# Fitting a minibinder to a kinase-like domain from Glomeraceae

A protein surface that mixes oily side chains with charged ones makes conflicting demands. Covering the hydrocarbon releases water and favors association, but covering a charge or a backbone polar group is costly unless something replaces the water it loses. The site here, on a kinase-like domain-containing protein from Glomeraceae, has just this mixture, spread over helices and loops.

Target sequence: MGLCKPADYIASENTKKNVYGVLPYISPEILRGQDYSKASDIISFGIIMYEVISGLPPYYDVSHDINLEIKICQGLRPRFNIKVPQIIVHLIKRCLDANPLNRPTANEVENILNT

Starting binder, 94 residues: NADEEIRKIFLELLKIEQSMDPGDNPGEFVLKVAAKLLEVIQRYGEKPEDGKARLKKLKKYLDEAEDQLGDFIASPEGREEFDKILEDIEKILA

The binder's first helix lays Phe10 against the target's Met49, Val52, Ile53 and Leu113, with Leu11 and Leu14 extending the contact. Its second helix reaches the target's Ile48 and Val52, and its third supplies Arg54, which hydrogen bonds to the backbone of that same valine.

All structures and binding effects here are computed, not measured, and may be mistaken. Each variant mutates the best binder so far, the incumbent, and is compared with it.

## R54Y/L69E

Predicted binding is weaker with R54Y/L69E. The variant cannot be placed reliably on the target, so its new contacts are unknown. Both mutations are in helix 3, where Arg54 bonds to the target's Val52 backbone and rests against Gly55, while Leu69 has no consistent partner. Tyrosine may be unable to reproduce that bond, but exchanging leucine for a charge could also unsettle the binder's fold.

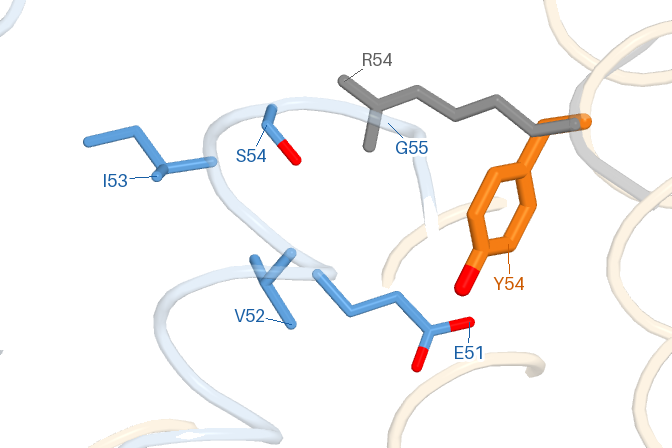
R54Y laid onto the earlier design's pose near target Val52 and Gly55, with the old side chain gray, the new one orange and target residues blue. The close-ups each come from a single predicted structure, whose polar contacts are dashed; the text counts only contacts that most of the models share.

## V30I/Y61K

V30I/Y61K lowers predicted affinity. In the incumbent, Val30 of helix 2 has no regular target contact, and Tyr61 of helix 3 only grazes the target's Pro57. The variant yields no trustworthy pose, and those sparse contacts do not explain the loss.

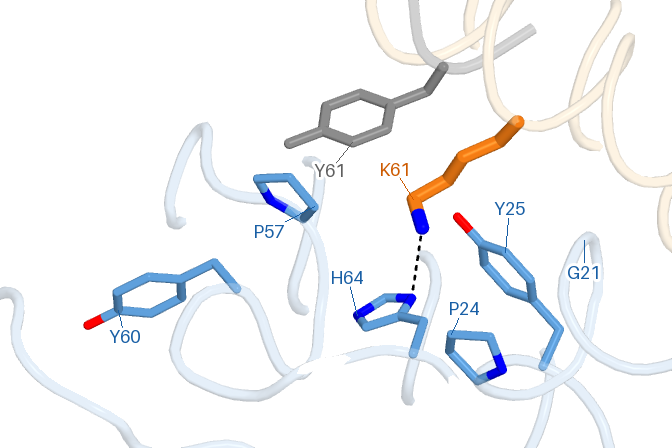
Y61K with target residues including Tyr25, Pro57 and Tyr60.

## L14F

With L14F, predicted binding is stronger. Leucine at this helix 1 position touches the target's Phe45, Val109 and Glu110. Phenylalanine keeps Phe45 and Val109 and trades the glutamate for Ile42 and Ala106, so the broader ring plausibly covers more nonpolar surface.

The pose also shifts. Binder Asp3, Phe10 and Met20 pick up target Pro85, Ile88 and Tyr36, respectively, while binder Leu11, Leu13 and Gln18 each lose a contact. This variant becomes the incumbent.

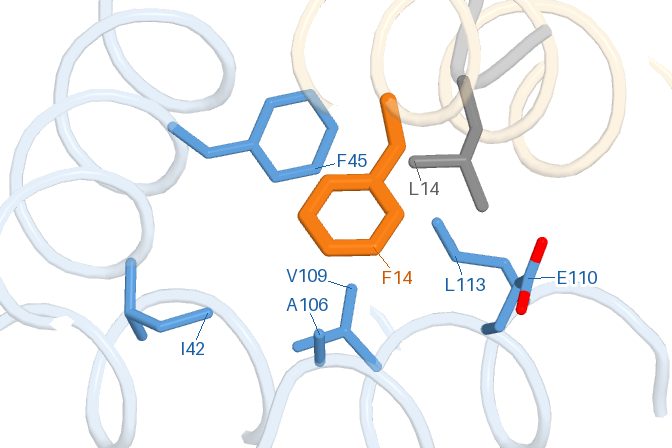
L14F among target Ile42, Phe45, Ala106 and Val109.

## L69F

L69F leaves predicted affinity about the same. Leu69, in helix 3, just brushes the target's Leu31, whereas phenylalanine lies against Pro28, Leu31 and Arg32. Binder Tyr61 also gains a hydrogen bond to the target's Ile26 backbone. The added contacts bring no clear benefit, and leucine stays.

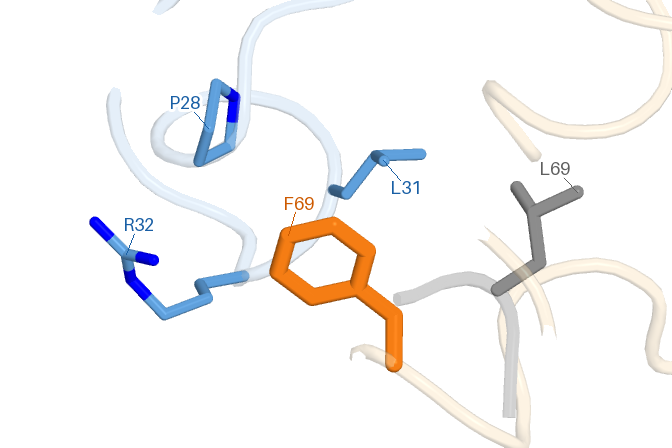
L69F beside target Pro28, Leu31 and Arg32, with the old binder laid onto the new pose.

## K15P/E64A

Predicted affinity falls sharply for K15P/E64A, and no dependable pose emerges. Binder Lys15 only skims the target's Glu110, and Glu64 in helix 3 has no lasting contact. Proline is the likelier culprit: it lacks the backbone NH that a helix needs, and here it interrupts helix 1 directly after Phe14. The pairing leaves that unproven.

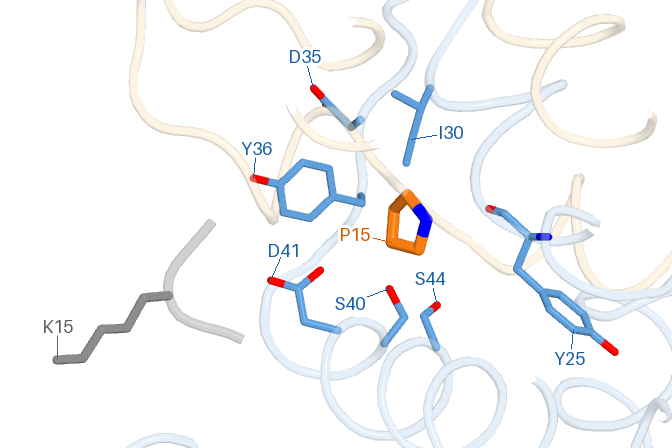
K15P laid onto the earlier design's pose, with target Tyr36, Ser40 and Asp41 among the residues drawn.

## L37I/L62N

The predicted effect of L37I/L62N is negative. Leu37 in helix 2 meets the target's Val52, and Leu62 in helix 3 meets its Leu23. The variant's placement is too uncertain to show what replaces them. Polar asparagine is a poor substitute against a leucine, and isoleucine branches closer to the backbone, so either change could spoil the fit.

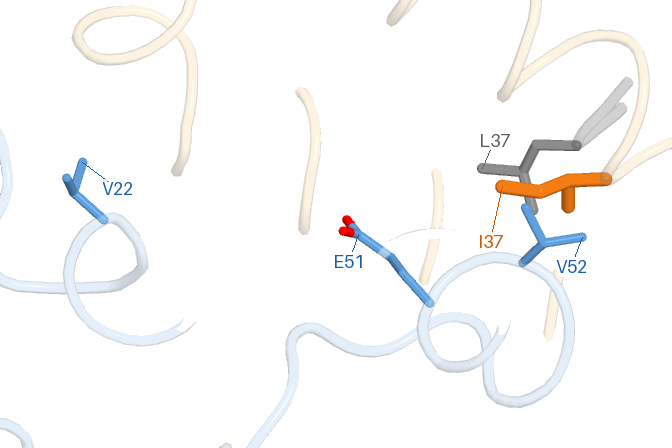
L37I near target Val22, Glu51 and Val52.

## F14L/L37A

F14L/L37A makes little difference to predicted binding. The restored Leu14 returns to the target's Phe45, Val109 and Glu110, and binder Leu11 regains target Asn114. Ala37, though small, still reaches target Val52.

Given the earlier gain from L14F, a loss might have been expected. Alanine may compensate, or the ring's advantage may depend on context; the contacts do not say which. The incumbent keeps Phe14 and Leu37.

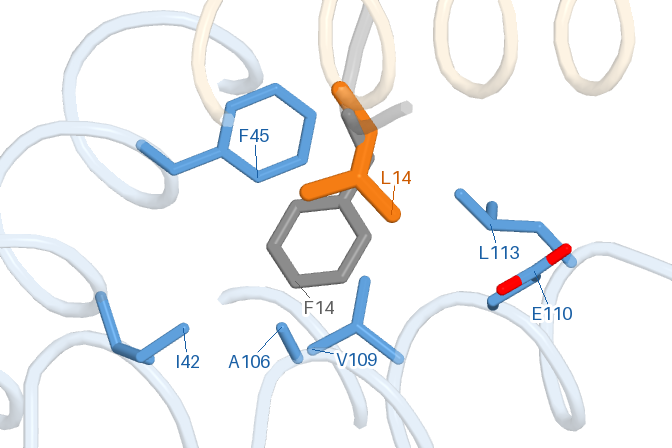
F14L with target Ile42, Phe45, Val109 and Glu110.

## M20F/P26I

Predicted affinity holds roughly level with M20F/P26I. Both positions lie in the loop after helix 1. Phe20 touches the target's Tyr36 as methionine does, and Ile26 adds Tyr36 to proline's contact with Leu31. Binder Leu13 also recovers target Phe45. The loop seems to tolerate these hydrophobic exchanges without profiting, and neither is kept.

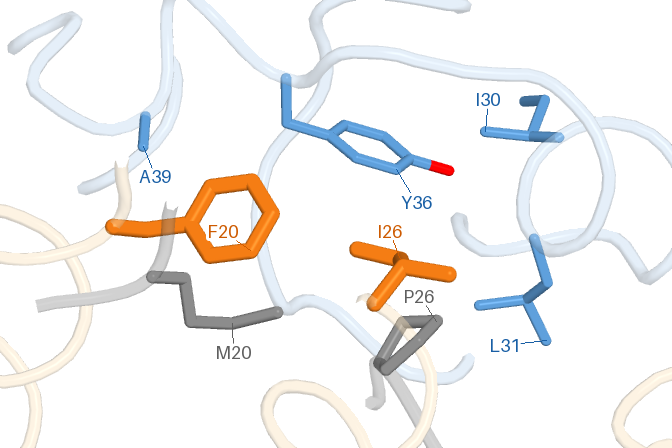
M20F/P26I beside target Ile30, Leu31, Tyr36 and Ala39.

## I6S/E64G

I6S/E64G weakens predicted binding and leaves the pose unresolved. Ile6, early in helix 1, covers the target's Ile53, which a small polar serine would do poorly. Binder Glu64 has no stable partner on the target, but flexible glycine could loosen helix 3. Either may contribute.

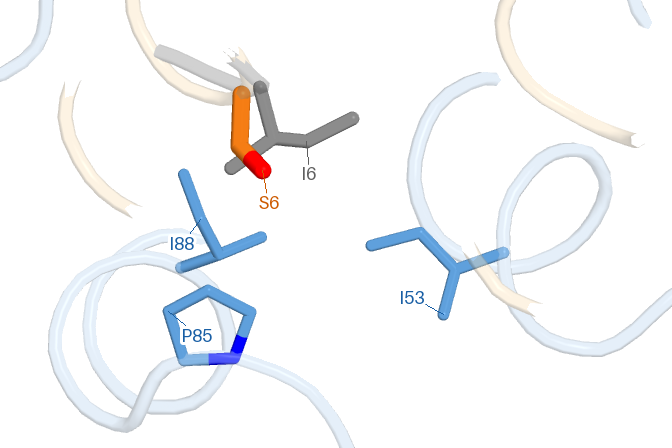
I6S near target Ile53, Pro85 and Ile88.

## F14D

Predicted affinity is far lower with F14D, for which no credible pose is found. This single mutation removes the ring from the target's Ile42, Phe45, Ala106 and Val109. In that position, aspartate would bury a negative charge among nonpolar groups, with the target's acidic Glu110 nearby. That would explain why leucine and phenylalanine are accommodated and aspartate is not.

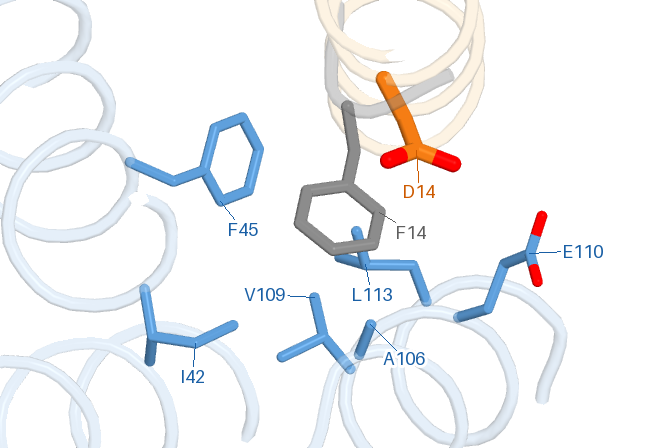
F14D laid onto the earlier design's pose among target Ile42, Phe45, Val109 and Glu110.

## G23S

For G23S, the predicted effect is neutral. Neither glycine nor serine at this loop position engages the target consistently. Elsewhere, binder Tyr44 gains a hydrogen bond to the target's Lys83 backbone, while binder Met20 leaves target Tyr36. Glycine is retained.

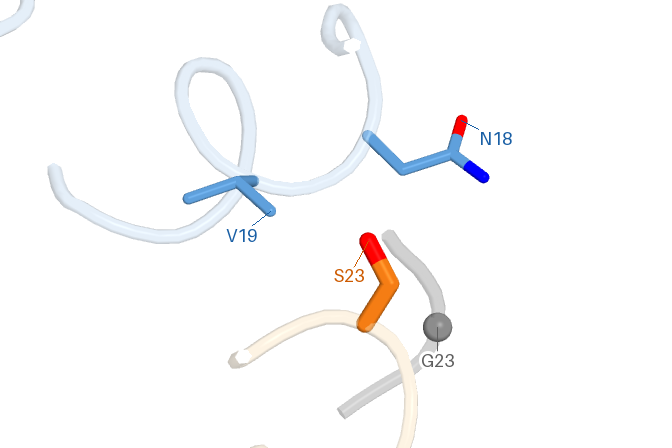
G23S with target Asn18 and Val19.

## L37M

Predicted affinity rises with L37M. Methionine keeps leucine's contact with the target's Val52, and binder Val33, a turn away in helix 2, regains target Ile48. The flexible, unbranched chain may let the helix settle more comfortably. Since alanine also reaches Val52, touching that residue is probably not the whole story. Met37 joins the incumbent.

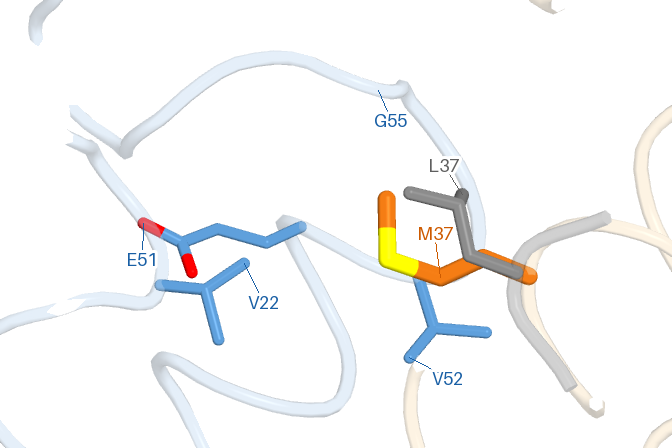
L37M near target Glu51, Val52 and Gly55.

## G45Y/K57R

G45Y/K57R strengthens predicted binding. Gly45, in the loop after helix 2, offers the target no regular contact. Tyrosine there hydrogen bonds to the backbone of target Ile53 and Ser54 and leans on Ile82, a good use of a nonpolar ring with a polar tip. In helix 3, Arg57 touches target Leu56, as lysine does.

The pose moves, bringing binder Phe14 against target Glu110 and binder Arg54 against target Gly55 and Leu56. Arg54 loses a bond to the target's Ile53 backbone, and binder Val40 leaves target Val52. Tyrosine makes the more visible change, but the gain belongs to the pair, and both pass into the incumbent.

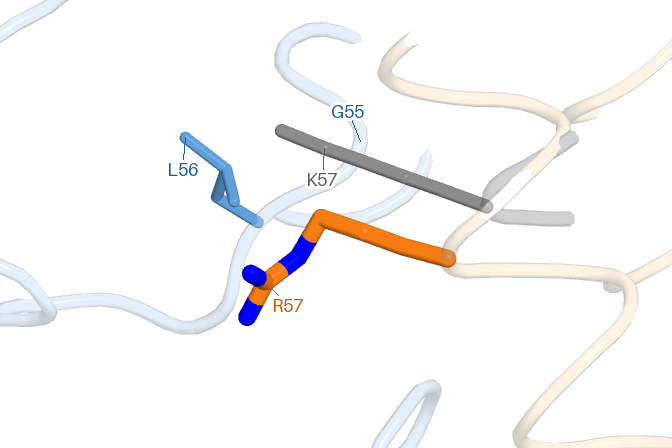
K57R beside target Gly55 and Leu56.

## D21N

Predicted binding is essentially unchanged by D21N. The binder's loop residue Asp21 makes only glancing contact with the target's Tyr36, and asparagine makes none that persists. The charge seems unimportant here, and the incumbent stands.

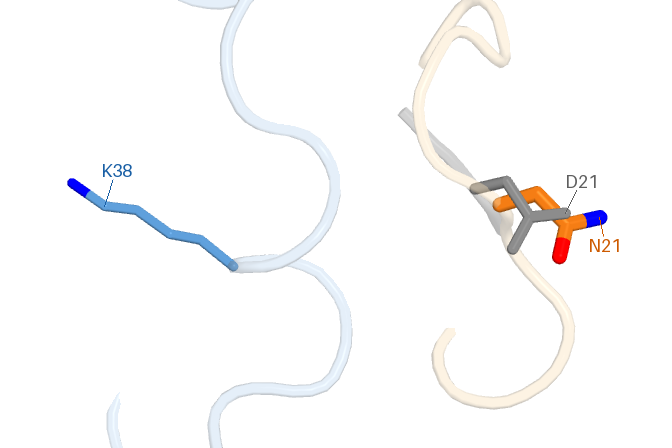
D21N with target Lys38.

## P26I

On its own, P26I has no clear effect on predicted affinity. Proline in this loop sits against the target's Ile30 and Leu31, which isoleucine only brushes, and binder Met37 loses target Gly55. As in the earlier pairing with M20F, the position appears tolerant. Proline remains.

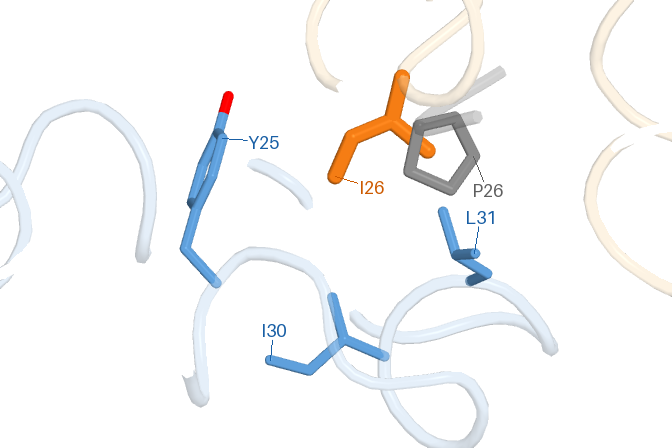
P26I near target Tyr25, Ile30 and Leu31.

## I6Y/Q68L

Predicted affinity is higher with I6Y/Q68L. In helix 1, Tyr6 preserves isoleucine's contacts with the target's Ile53 and Pro85 and extends to Ile88. In helix 3, Leu68 replaces a now unengaged glutamine and settles against the target's Pro28, Leu31 and the hydrocarbon-rich side chain of Arg32. Binder Leu11 regains target Asn114.

Both mutations plausibly bury more nonpolar surface, though their shares cannot be separated. Phe69 reached the same patch as Leu68 without benefit, so merely touching it seems insufficient. The pair forms the new incumbent.

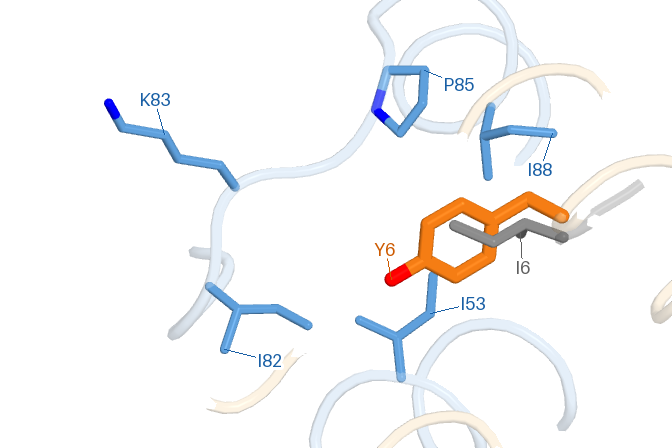
I6Y among target Ile53, Pro85 and Ile88.

## D3E

D3E leaves predicted binding about where it was. At the start of helix 1, the longer glutamate keeps the target's Pro85 and also reaches Ile87. An acidic side chain probably gains little from these nonpolar partners, and the mutation is not adopted.

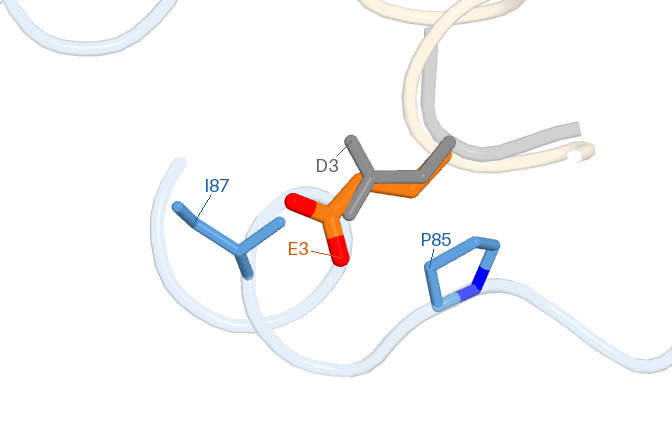
D3E beside target Pro85 and Ile87.

## E17L/Y61S

With E17L/Y61S, predicted binding is much weaker. Glu17 in helix 1 lies against the target's Ala39, Ser40 and Phe45; leucine keeps Phe45 but swaps the others for Ile48. Tyr61 by now covers the target's Leu23, Ile26 and Pro28 and bonds to the Ile26 backbone. Serine gives all of this up for a faint touch on Val22.

Binder Tyr45 loses its bond to target Ser54, and binder Arg54 takes that bond up while leaving target Gly55 and Leu56. New contacts from binder Arg7 and Val40 do not compensate. Losing Tyr61 is a persuasive explanation, consistent with the earlier variant containing Y61K, but neither variant isolates it. The incumbent is unchanged.

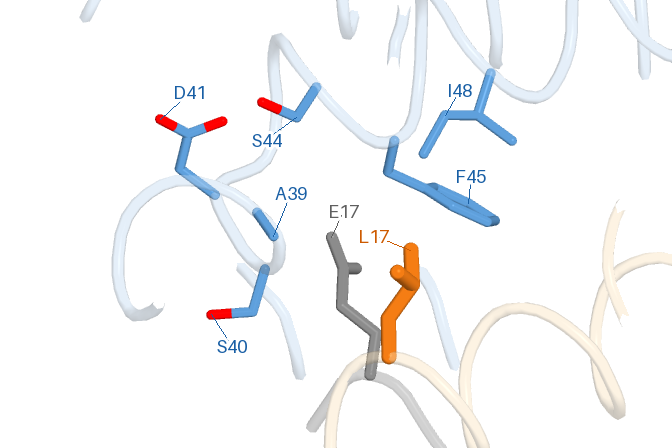
E17L with target Ala39, Ser40, Phe45 and Ile48.

## F10M/L68Q

The predicted effect is negative for F10M/L68Q. In helix 1, Met10 retains the target's Met49, Val52, Ile53 and Leu113 but misses Ile88. Returning to Gln68 abandons the target's Pro28, Leu31 and Arg32. Binder Tyr6, Leu11 and Phe14 each shed a contact too, although binder Arg54 gains a bond to the target's Ser54 backbone. Thinner hydrophobic coverage at either position could account for the decline, and neither mutation is kept.

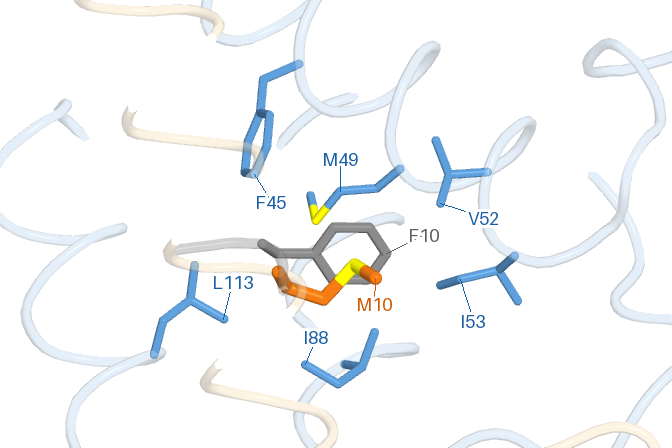
F10M among target Met49, Val52, Ile53, Ile88 and Leu113.

## What this target asks of a binder

The best design overall is the I6Y/Q68L variant, which differs from the start by I6Y/L14F/L37M/G45Y/K57R/Q68L. Its predicted binding is far stronger than the starting binder's, and its interface is modelled with confidence.

Final binder: NADEEYRKIFLELFKIEQSMDPGDNPGEFVLKVAAKMLEVIQRYYEKPEDGKARLKRLKKYLDEAEDLLGDFIASPEGREEFDKILEDIEKILA

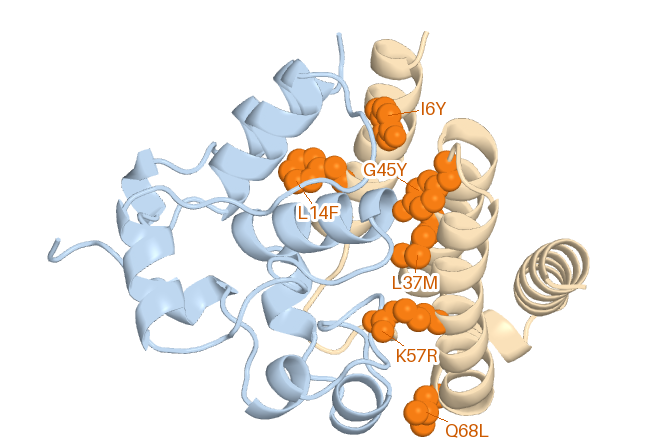
The whole final complex, with the target pale blue, the binder pale orange and side chains that differ from the start as orange spheres.

The predictions favor an aromatic ridge along helix 1. Binder Tyr6 and Phe10 cover the target surface around Ile53 and Ile88, while Phe14 sits among target Ile42, Phe45, Ala106 and Val109. Position 14 calls for a hydrophobic side chain, preferably phenylalanine, although leucine serves in some settings. On helix 2, methionine is favored at position 37, against target Val52.

Tyrosines appear to suit places where nonpolar surface adjoins available backbone: binder Tyr45 by target Ile53 and Ser54, and binder Tyr61 by target Ile26. On helix 3, the models also favor keeping Arg54 and Arg57 beside target Leu56, and Leu68 against target Pro28 and Leu31. Apart from positions 14 and 37, these preferences rest on paired mutations and modelled contacts.

The predictions argue most directly against an acidic residue at position 14. They also caution against proline or glycine inside the helices, and against small polar replacements at binder positions 6, 61 and 62. The changes tried at positions 3, 20, 21, 23, 26 and 69 offer little predicted gain, even when they add contacts.